The target was the MMS19 nucleotide excision repair protein from Mucoromycota, possibly a single domain of it.

Target sequence: MLTNCILLLKLFPLLIQSLSLPDPNLKVSTLDTFHMTTADAPQVVVTHVNSLIPAMLNLSKATEANTMKVRIAALRCLSQFPSALRYDVLRPFKTQVLAELAQALDDKKRLVRRHAVDCRAKWLVLNSHI

Starting nanobody, numbered sequentially along the chain: DVQLVESGGGLVQPGGSLRLSCAYSGSISKYFIIDWYRQAPGKERELVAGISVVLGLKADSTNYADSVKGRFTISRDSAKNTVYLQMNSLKPEDTAVYYCNAIVLSGGRISEYWGQGTQVTVSS

Predicted starting complex, target first:
Amino acid sequence: MLTNCILLLKLFPLLIQSLSLPDPNLKVSTLDTFHMTTADAPQVVVTHVNSLIPAMLNLSKATEANTMKVRIAALRCLSQFPSALRYDVLRPFKTQVLAELAQALDDKKRLVRRHAVDCRAKWLVLNSHI
Amino acid sequence: DVQLVESGGGLVQPGGSLRLSCAYSGSISKYFIIDWYRQAPGKERELVAGISVVLGLKADSTNYADSVKGRFTISRDSAKNTVYLQMNSLKPEDTAVYYCNAIVLSGGRISEYWGQGTQVTVSS
Repeated sequence: MLTNCILLLKLFPLLIQSLSLPDPNLKVSTLDTFHMTTADAPQVVVTHVNSLIPAMLNLSKATEANTMKVRIAALRCLSQFPSALRYDVLRPFKTQVLAELAQALDDKKRLVRRHAVDCRAKWLVLNSHI
Repeated sequence: DVQLVESGGGLVQPGGSLRLSCAYSGSISKYFIIDWYRQAPGKERELVAGISVVLGLKADSTNYADSVKGRFTISRDSAKNTVYLQMNSLKPEDTAVYYCNAIVLSGGRISEYWGQGTQVTVSS
């Protein structure tokens, strides 16, 4: 594995910790990094799904702390997982993800609802793939 | 760019102590890792201790190689932009050049920087 993957493994816990900071632009940048990492190095993301999935679900919800851009970035990351990560890794989270997407499906912002619909569609087919 | 300057190396007897310093300057971002590595003659460079920093969080995260746990302590003085490696109960096998390393995420790019190293010699 090349230097960038090794460096990314070292930085990933730091990126997860940074989601607790009250900076929406940083949260979006961090979520975009997770999105790119899921495509480029899914093995790094797999080792952190227990932290990432609950954090992304929390960030997808309409609260004062979660701007529209943060909610969309979180949903983009979640929607990528079924195509990029192994079924056995994601299977334990399917019921939780589908249940917790309900708030984003009812979001007051139309663009958030569109991303939530896409995310739900991708997670629904997780079991039915043959 | 980030610059790293190590200091505090020297000659010490077995059982003695030294404190290494790594002063960091330049384009430091909100996230960075400062690690200490060491390289003994004829051996591969190895991680000794690391400190992971998110500016704005209260506590830094630290980690240590098994061979130094309980003897070495890494710490940071944010006012001085300096990371320290306190080395106690030194053994001859701790003899090496010690390097400071920084991993910085800025503008979506991961960058790695190295200091020039400081010699630590443990000999009776």

All structures and outcomes described here were computed, and none was confirmed by experiment.

In the first step, I110D, placed in the starting design, shifted predicted binding unfavorably. The nanobody's Ile110, in CDR3, had rested against the target's helical residues Leu7, Leu8 and Leu11. With aspartate there, the model could not place the binder with confidence, so the new contacts were unknown. A charged group would plausibly be costly to bury among leucines. The starting sequence remained the working design.

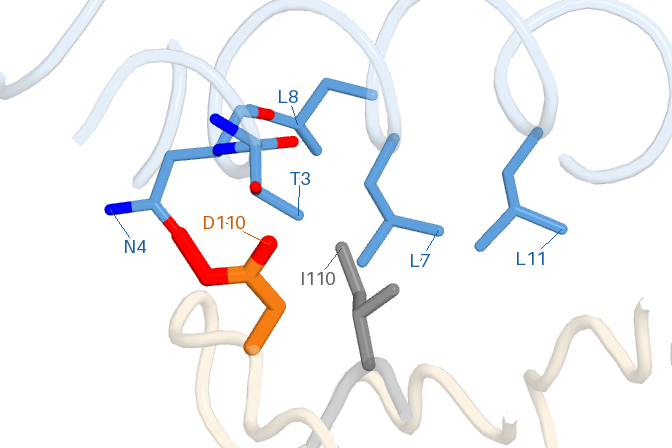
I110D, with the old side chain in gray, the new one in orange and target residues, including Leu7, Leu8 and Leu11, in blue. Each close-up shows one of several predicted models, with close polar atoms joined by dashes; some don't hold up in repeat predictions, and the text doesn't count them.

The replacement I110P was classed as strongly affinity-enhancing in the prediction. Proline kept isoleucine's contacts with the target's Leu7 and Leu8, gave up Leu11 and reached Asn4, while the binder's Leu105 picked up Leu11. The compact ring may have preserved a nonpolar surface while restraining the loop in a shape that suited the helix. I110P entered the working design.

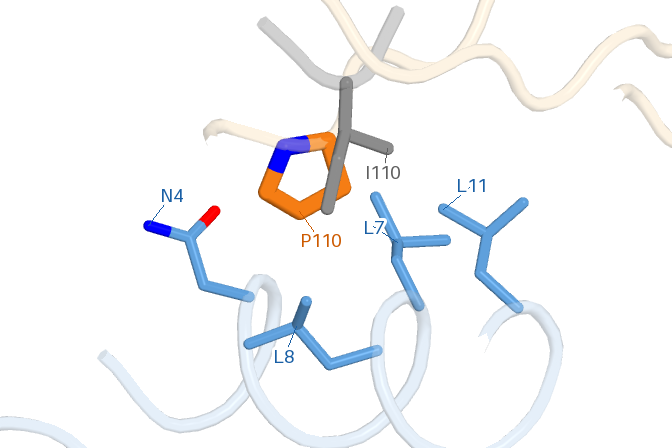
I110P beside the target's Asn4, Leu7, Leu8 and Leu11.

With K30S, predicted affinity stayed about level with the working design. The binder's Lys30, in CDR1, had formed a salt bridge with the target's Asp23 and leaned on Leu26, whereas serine only grazed Leu26. The lysine's contacts apparently added little, as often happens when a salt bridge competes with water. Lys30 was kept.

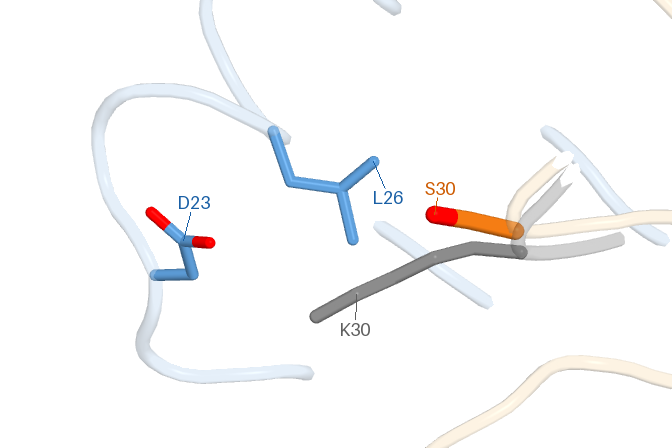
K30S with the target's Asp23 and Leu26.

After S52D, the binder was expected to bind much more loosely. Its Ser52, in CDR2, lay against the target's Leu14, and so did the aspartate, so no lost contact explained the drop. The site may have had little room for anything larger than serine, with a charge beside leucine adding to the cost. The replacement was discarded.

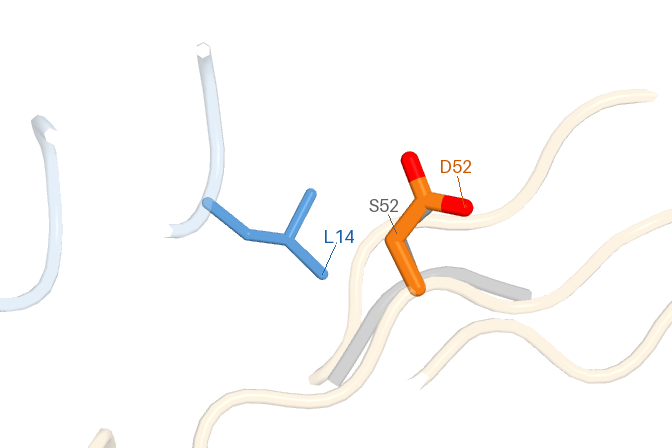
S52D next to the target's Leu14.

For this binder, F32N greatly hindered predicted binding. Both phenylalanine and asparagine at this CDR1 position made only glancing contact with the target's Leu14, and the binder's Ile103 gained a contact with the target's Lys10. These contacts did not account for the loss, though the aromatic ring might have supported the shape of its own loop. Phe32 stayed.

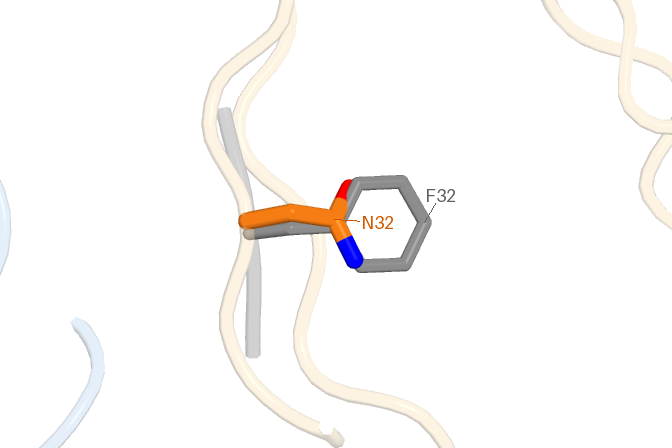
F32N, with no target residue near enough to be drawn.

In the model, V54Y appeared highly unfavorable to binding. The binder's Val54, in CDR2, had fitted against the target's Leu14 and Ser18, but tyrosine lost Ser18 and hardly met Leu14. Elsewhere, the binder's Lys30 left the target's Leu26, its Tyr31 gained a hydrogen bond to Ser18, and its Ile103 reached Lys10. The large ring probably could not reproduce valine's close fit, and the working design was unchanged.

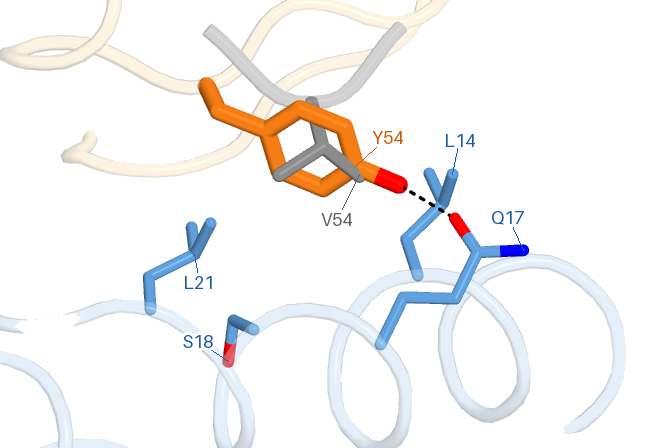
V54Y with the target's Leu14, Gln17, Ser18 and Leu21.

Placing G107N in the working design left predicted binding about where it was. Glycine and asparagine at this CDR3 position both merely brushed the target's Met36, suggesting that the added amide had no useful partner and caused no crowding. The replacement was not carried forward.

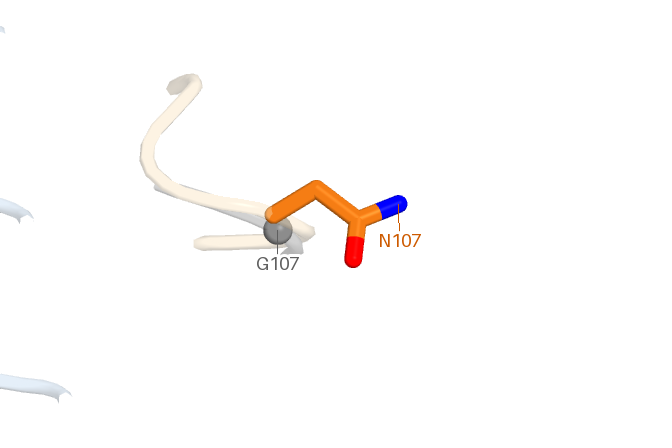
G107N, with no target residue within drawing range.

The prediction classed L105F as affinity-reducing. The binder's Leu105, in CDR3, had contacted the target's Leu11 and Leu15. Phenylalanine kept both and extended to Leu8 and Thr33, so wider contact did not mean a better design. The rigid ring may have fitted among the target's side chains less comfortably than leucine, which was retained.

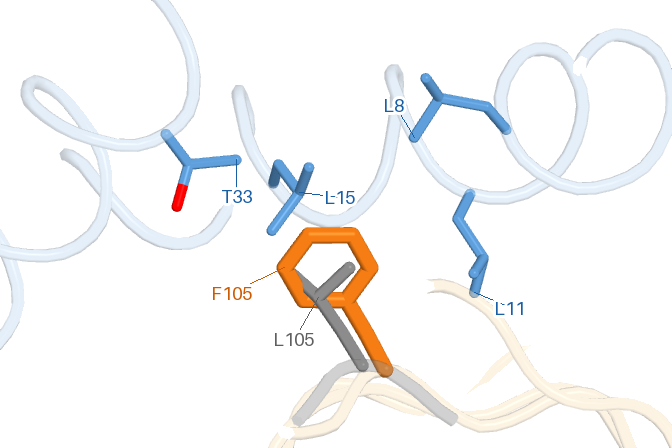
L105F among the target's Leu8, Leu11, Leu15 and Thr33.

With I33W, computed affinity fell far below that of the working design. The binder's Ile33, in CDR1, had sat against the target's Lys10, Leu11 and Leu14. Tryptophan held only Lys10, which the binder's Ile103 now also touched. The bulky ring seemed unable to settle against the leucines as the smaller aliphatic side chain had, and it was dropped.

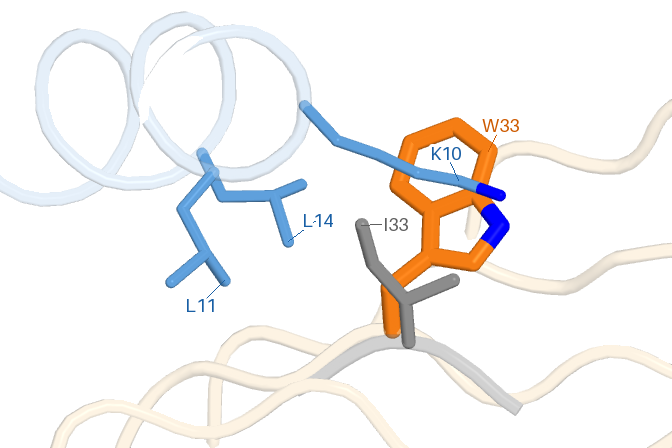
I33W with the target's Lys10, Leu11 and Leu14.

After Y31K, the binder was predicted to bind more loosely. Lysine at this CDR1 position kept tyrosine's contacts with the target's Leu14, Leu15, Ser18 and Leu26 and added a hydrogen bond to Thr30. The binder's Arg109 gained a salt bridge with the target's Asp40 and its Ile103 met Lys10, while its Lys30 lost Asp23 and Leu26. Since K30S had weakened those last contacts at little cost, a likelier cause was the new charge on a leucine-rich surface. Tyr31 remained in the working design.

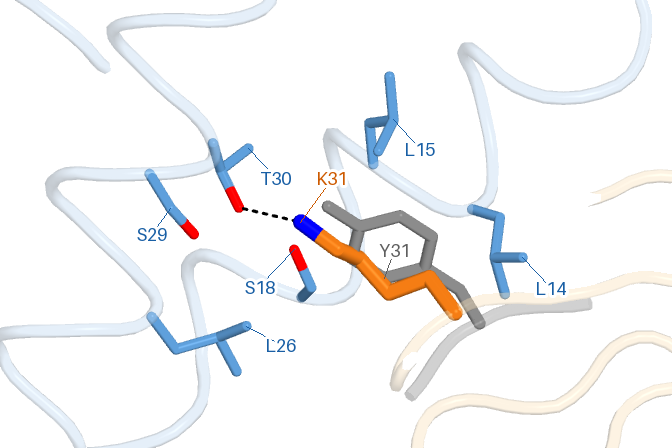
Y31K with the target's Leu14, Leu15, Ser18, Leu26 and Thr30.

For this binder, S52T was a major hindrance to modelled binding. Threonine touched the target's Leu14 just as serine had, so the contacts again offered no explanation. Because threonine is uncharged and adds only a methyl group, a tight limit on size or shape fitted both replacements at this position better than charge alone. Ser52 was kept.

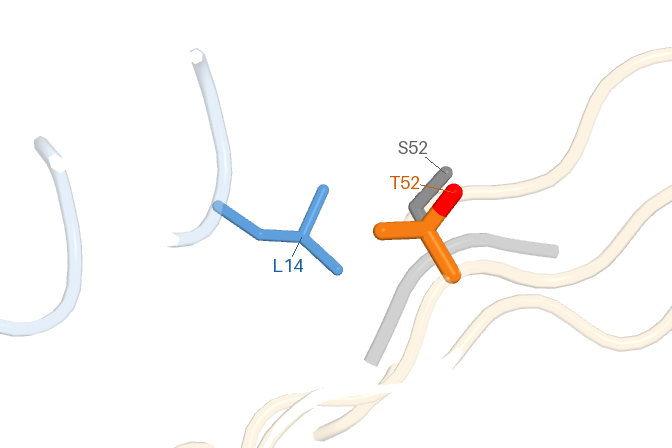
S52T next to the target's Leu14.

G108H, placed in the working design, appeared favorable to binding in the prediction. The binder's Gly108, in CDR3, had only skimmed the target's Thr33 and Met36. Histidine lay against Ser29, Asp32, Thr33 and Met36 and formed a hydrogen bond with Thr33. A ring that can both pack and hydrogen-bond probably suited this partly polar stretch of helix, which glycine had left largely unused. G108H joined I110P in the working design.

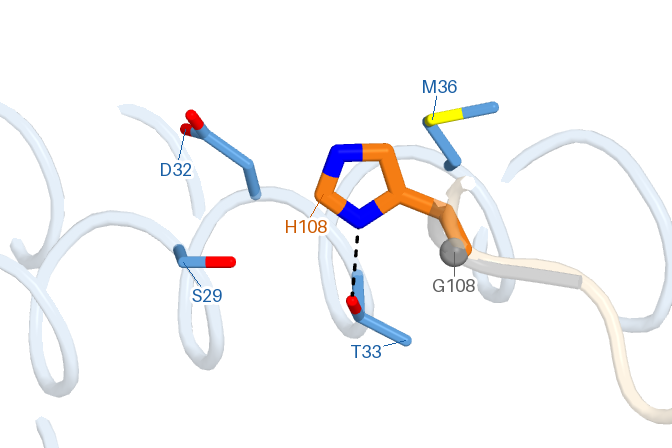
G108H with the target's Ser29, Asp32, Thr33 and Met36.

Introducing I33Y moved predicted binding in the unfavorable direction. In the current model, the binder's Ile33 touched the target's Lys10 and Leu11. Tyrosine kept both, added Leu14 and hydrogen-bonded to the Lys10 backbone. The binder's Asp35 also gained a salt bridge with Lys10, while its His108 lost the target's Asp32 and gained a hydrogen bond to the Ser29 backbone. These mostly added contacts did not explain the decline, although, as with tryptophan, an aromatic ring may have been too bulky here. Ile33 stayed.

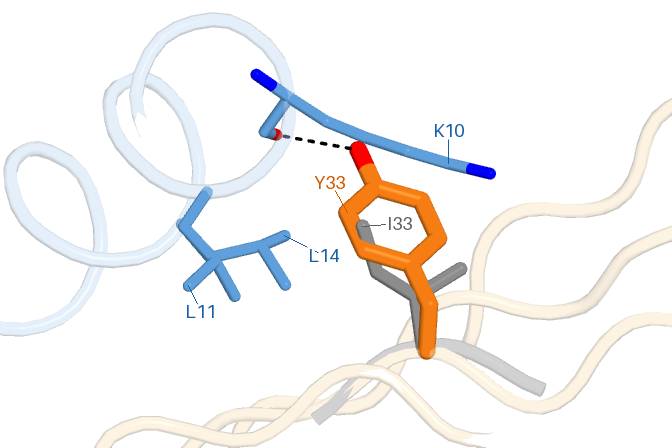
I33Y with the target's Lys10, Leu11 and Leu14.

The replacement V54P was classed as sharply affinity-reducing in the model. Proline kept valine's contact with the target's Leu14 but, like tyrosine, lost Ser18. Over in CDR3, the binder's His108 lost the target's Ser29 and Asp32 and its hydrogen bond to Thr33, hinting that the whole binder had shifted. Valine's shape seemed important for seating CDR2, and it was retained.

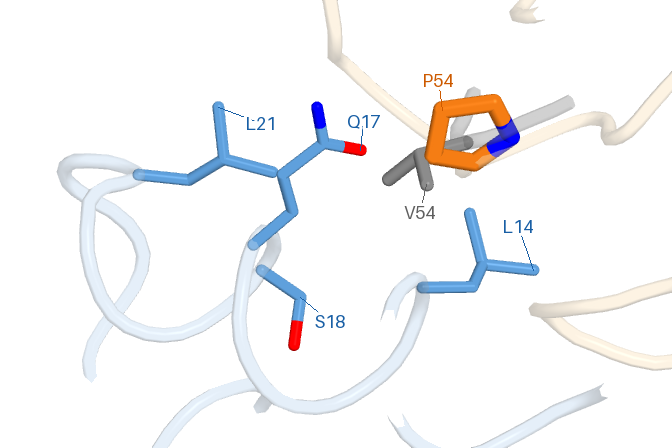
V54P with the target's Leu14, Gln17, Ser18 and Leu21.

With Y31V, predicted affinity improved over the working design. The binder's Tyr31 had touched the target's Leu14, Leu15, Ser18 and Leu26 and, in the current model, hydrogen-bonded to Thr30. Valine kept only Leu14 and Leu15, while the binder's Ile33 regained Leu14 and its Arg109 formed a salt bridge with the target's Asp40. That bridge had also appeared with Y31K, so it did not guarantee a gain. More plausibly, a small nonpolar side chain matched the leucines better than tyrosine or lysine. Y31V was carried forward.

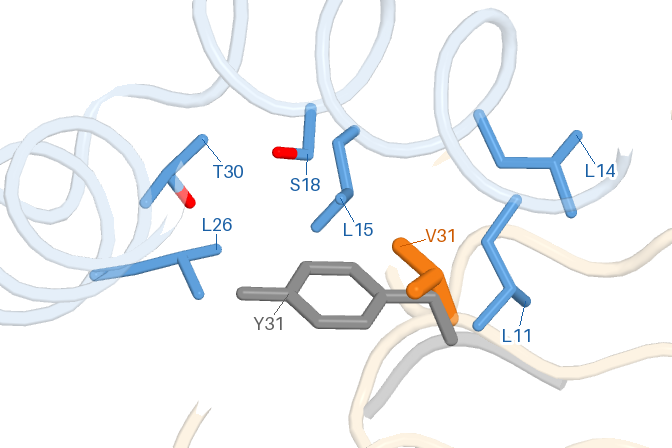
Y31V with the target's Leu11, Leu14, Leu15, Ser18, Leu26 and Thr30.

The best design combined I110P, G108H and Y31V. It had a confidently modelled interface and was predicted to bind far better than the starting nanobody.

Final sequence: DVQLVESGGGLVQPGGSLRLSCAYSGSISKVFIIDWYRQAPGKERELVAGISVVLGLKADSTNYADSVKGRFTISRDSAKNTVYLQMNSLKPEDTAVYYCNAIVLSGHRPSEYWGQGTQVTVSS

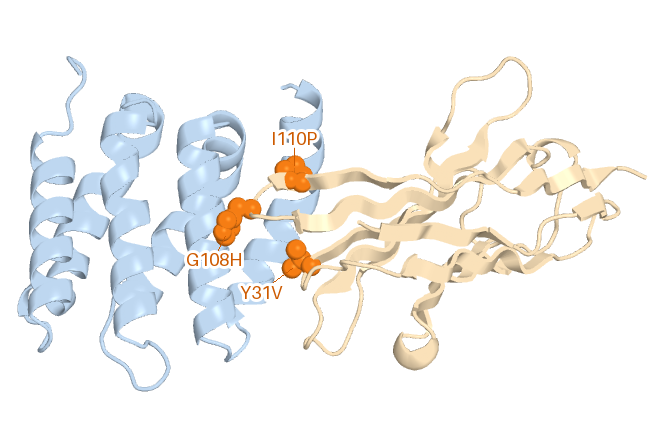
The final complex, with the target in pale blue, the binder in pale orange and the side chains that differ from the start as orange spheres.

Overall, the predictions favored compact, nonpolar side chains against the target's helical leucines: the binder's Pro110 at Leu7 and Leu8, Leu105 and Ile33 at Leu11, and Val31 and Val54 at Leu14. They also favored a small serine at binder position 52, the aromatic Phe32 despite its slight contact, and His108 facing the more polar surface around the target's Thr33. The binder's Tyr37, Leu57, Ile103, Arg109 and Glu112 made contacts too but were never varied, while positions 30 and 107 tolerated the replacements tried. The predictions disfavored charges beside the leucines, aromatic rings at binder positions 33, 54 and 105, proline at 54, and even slight enlargement at 52. On this target, a close fit appeared to matter more than added contacts.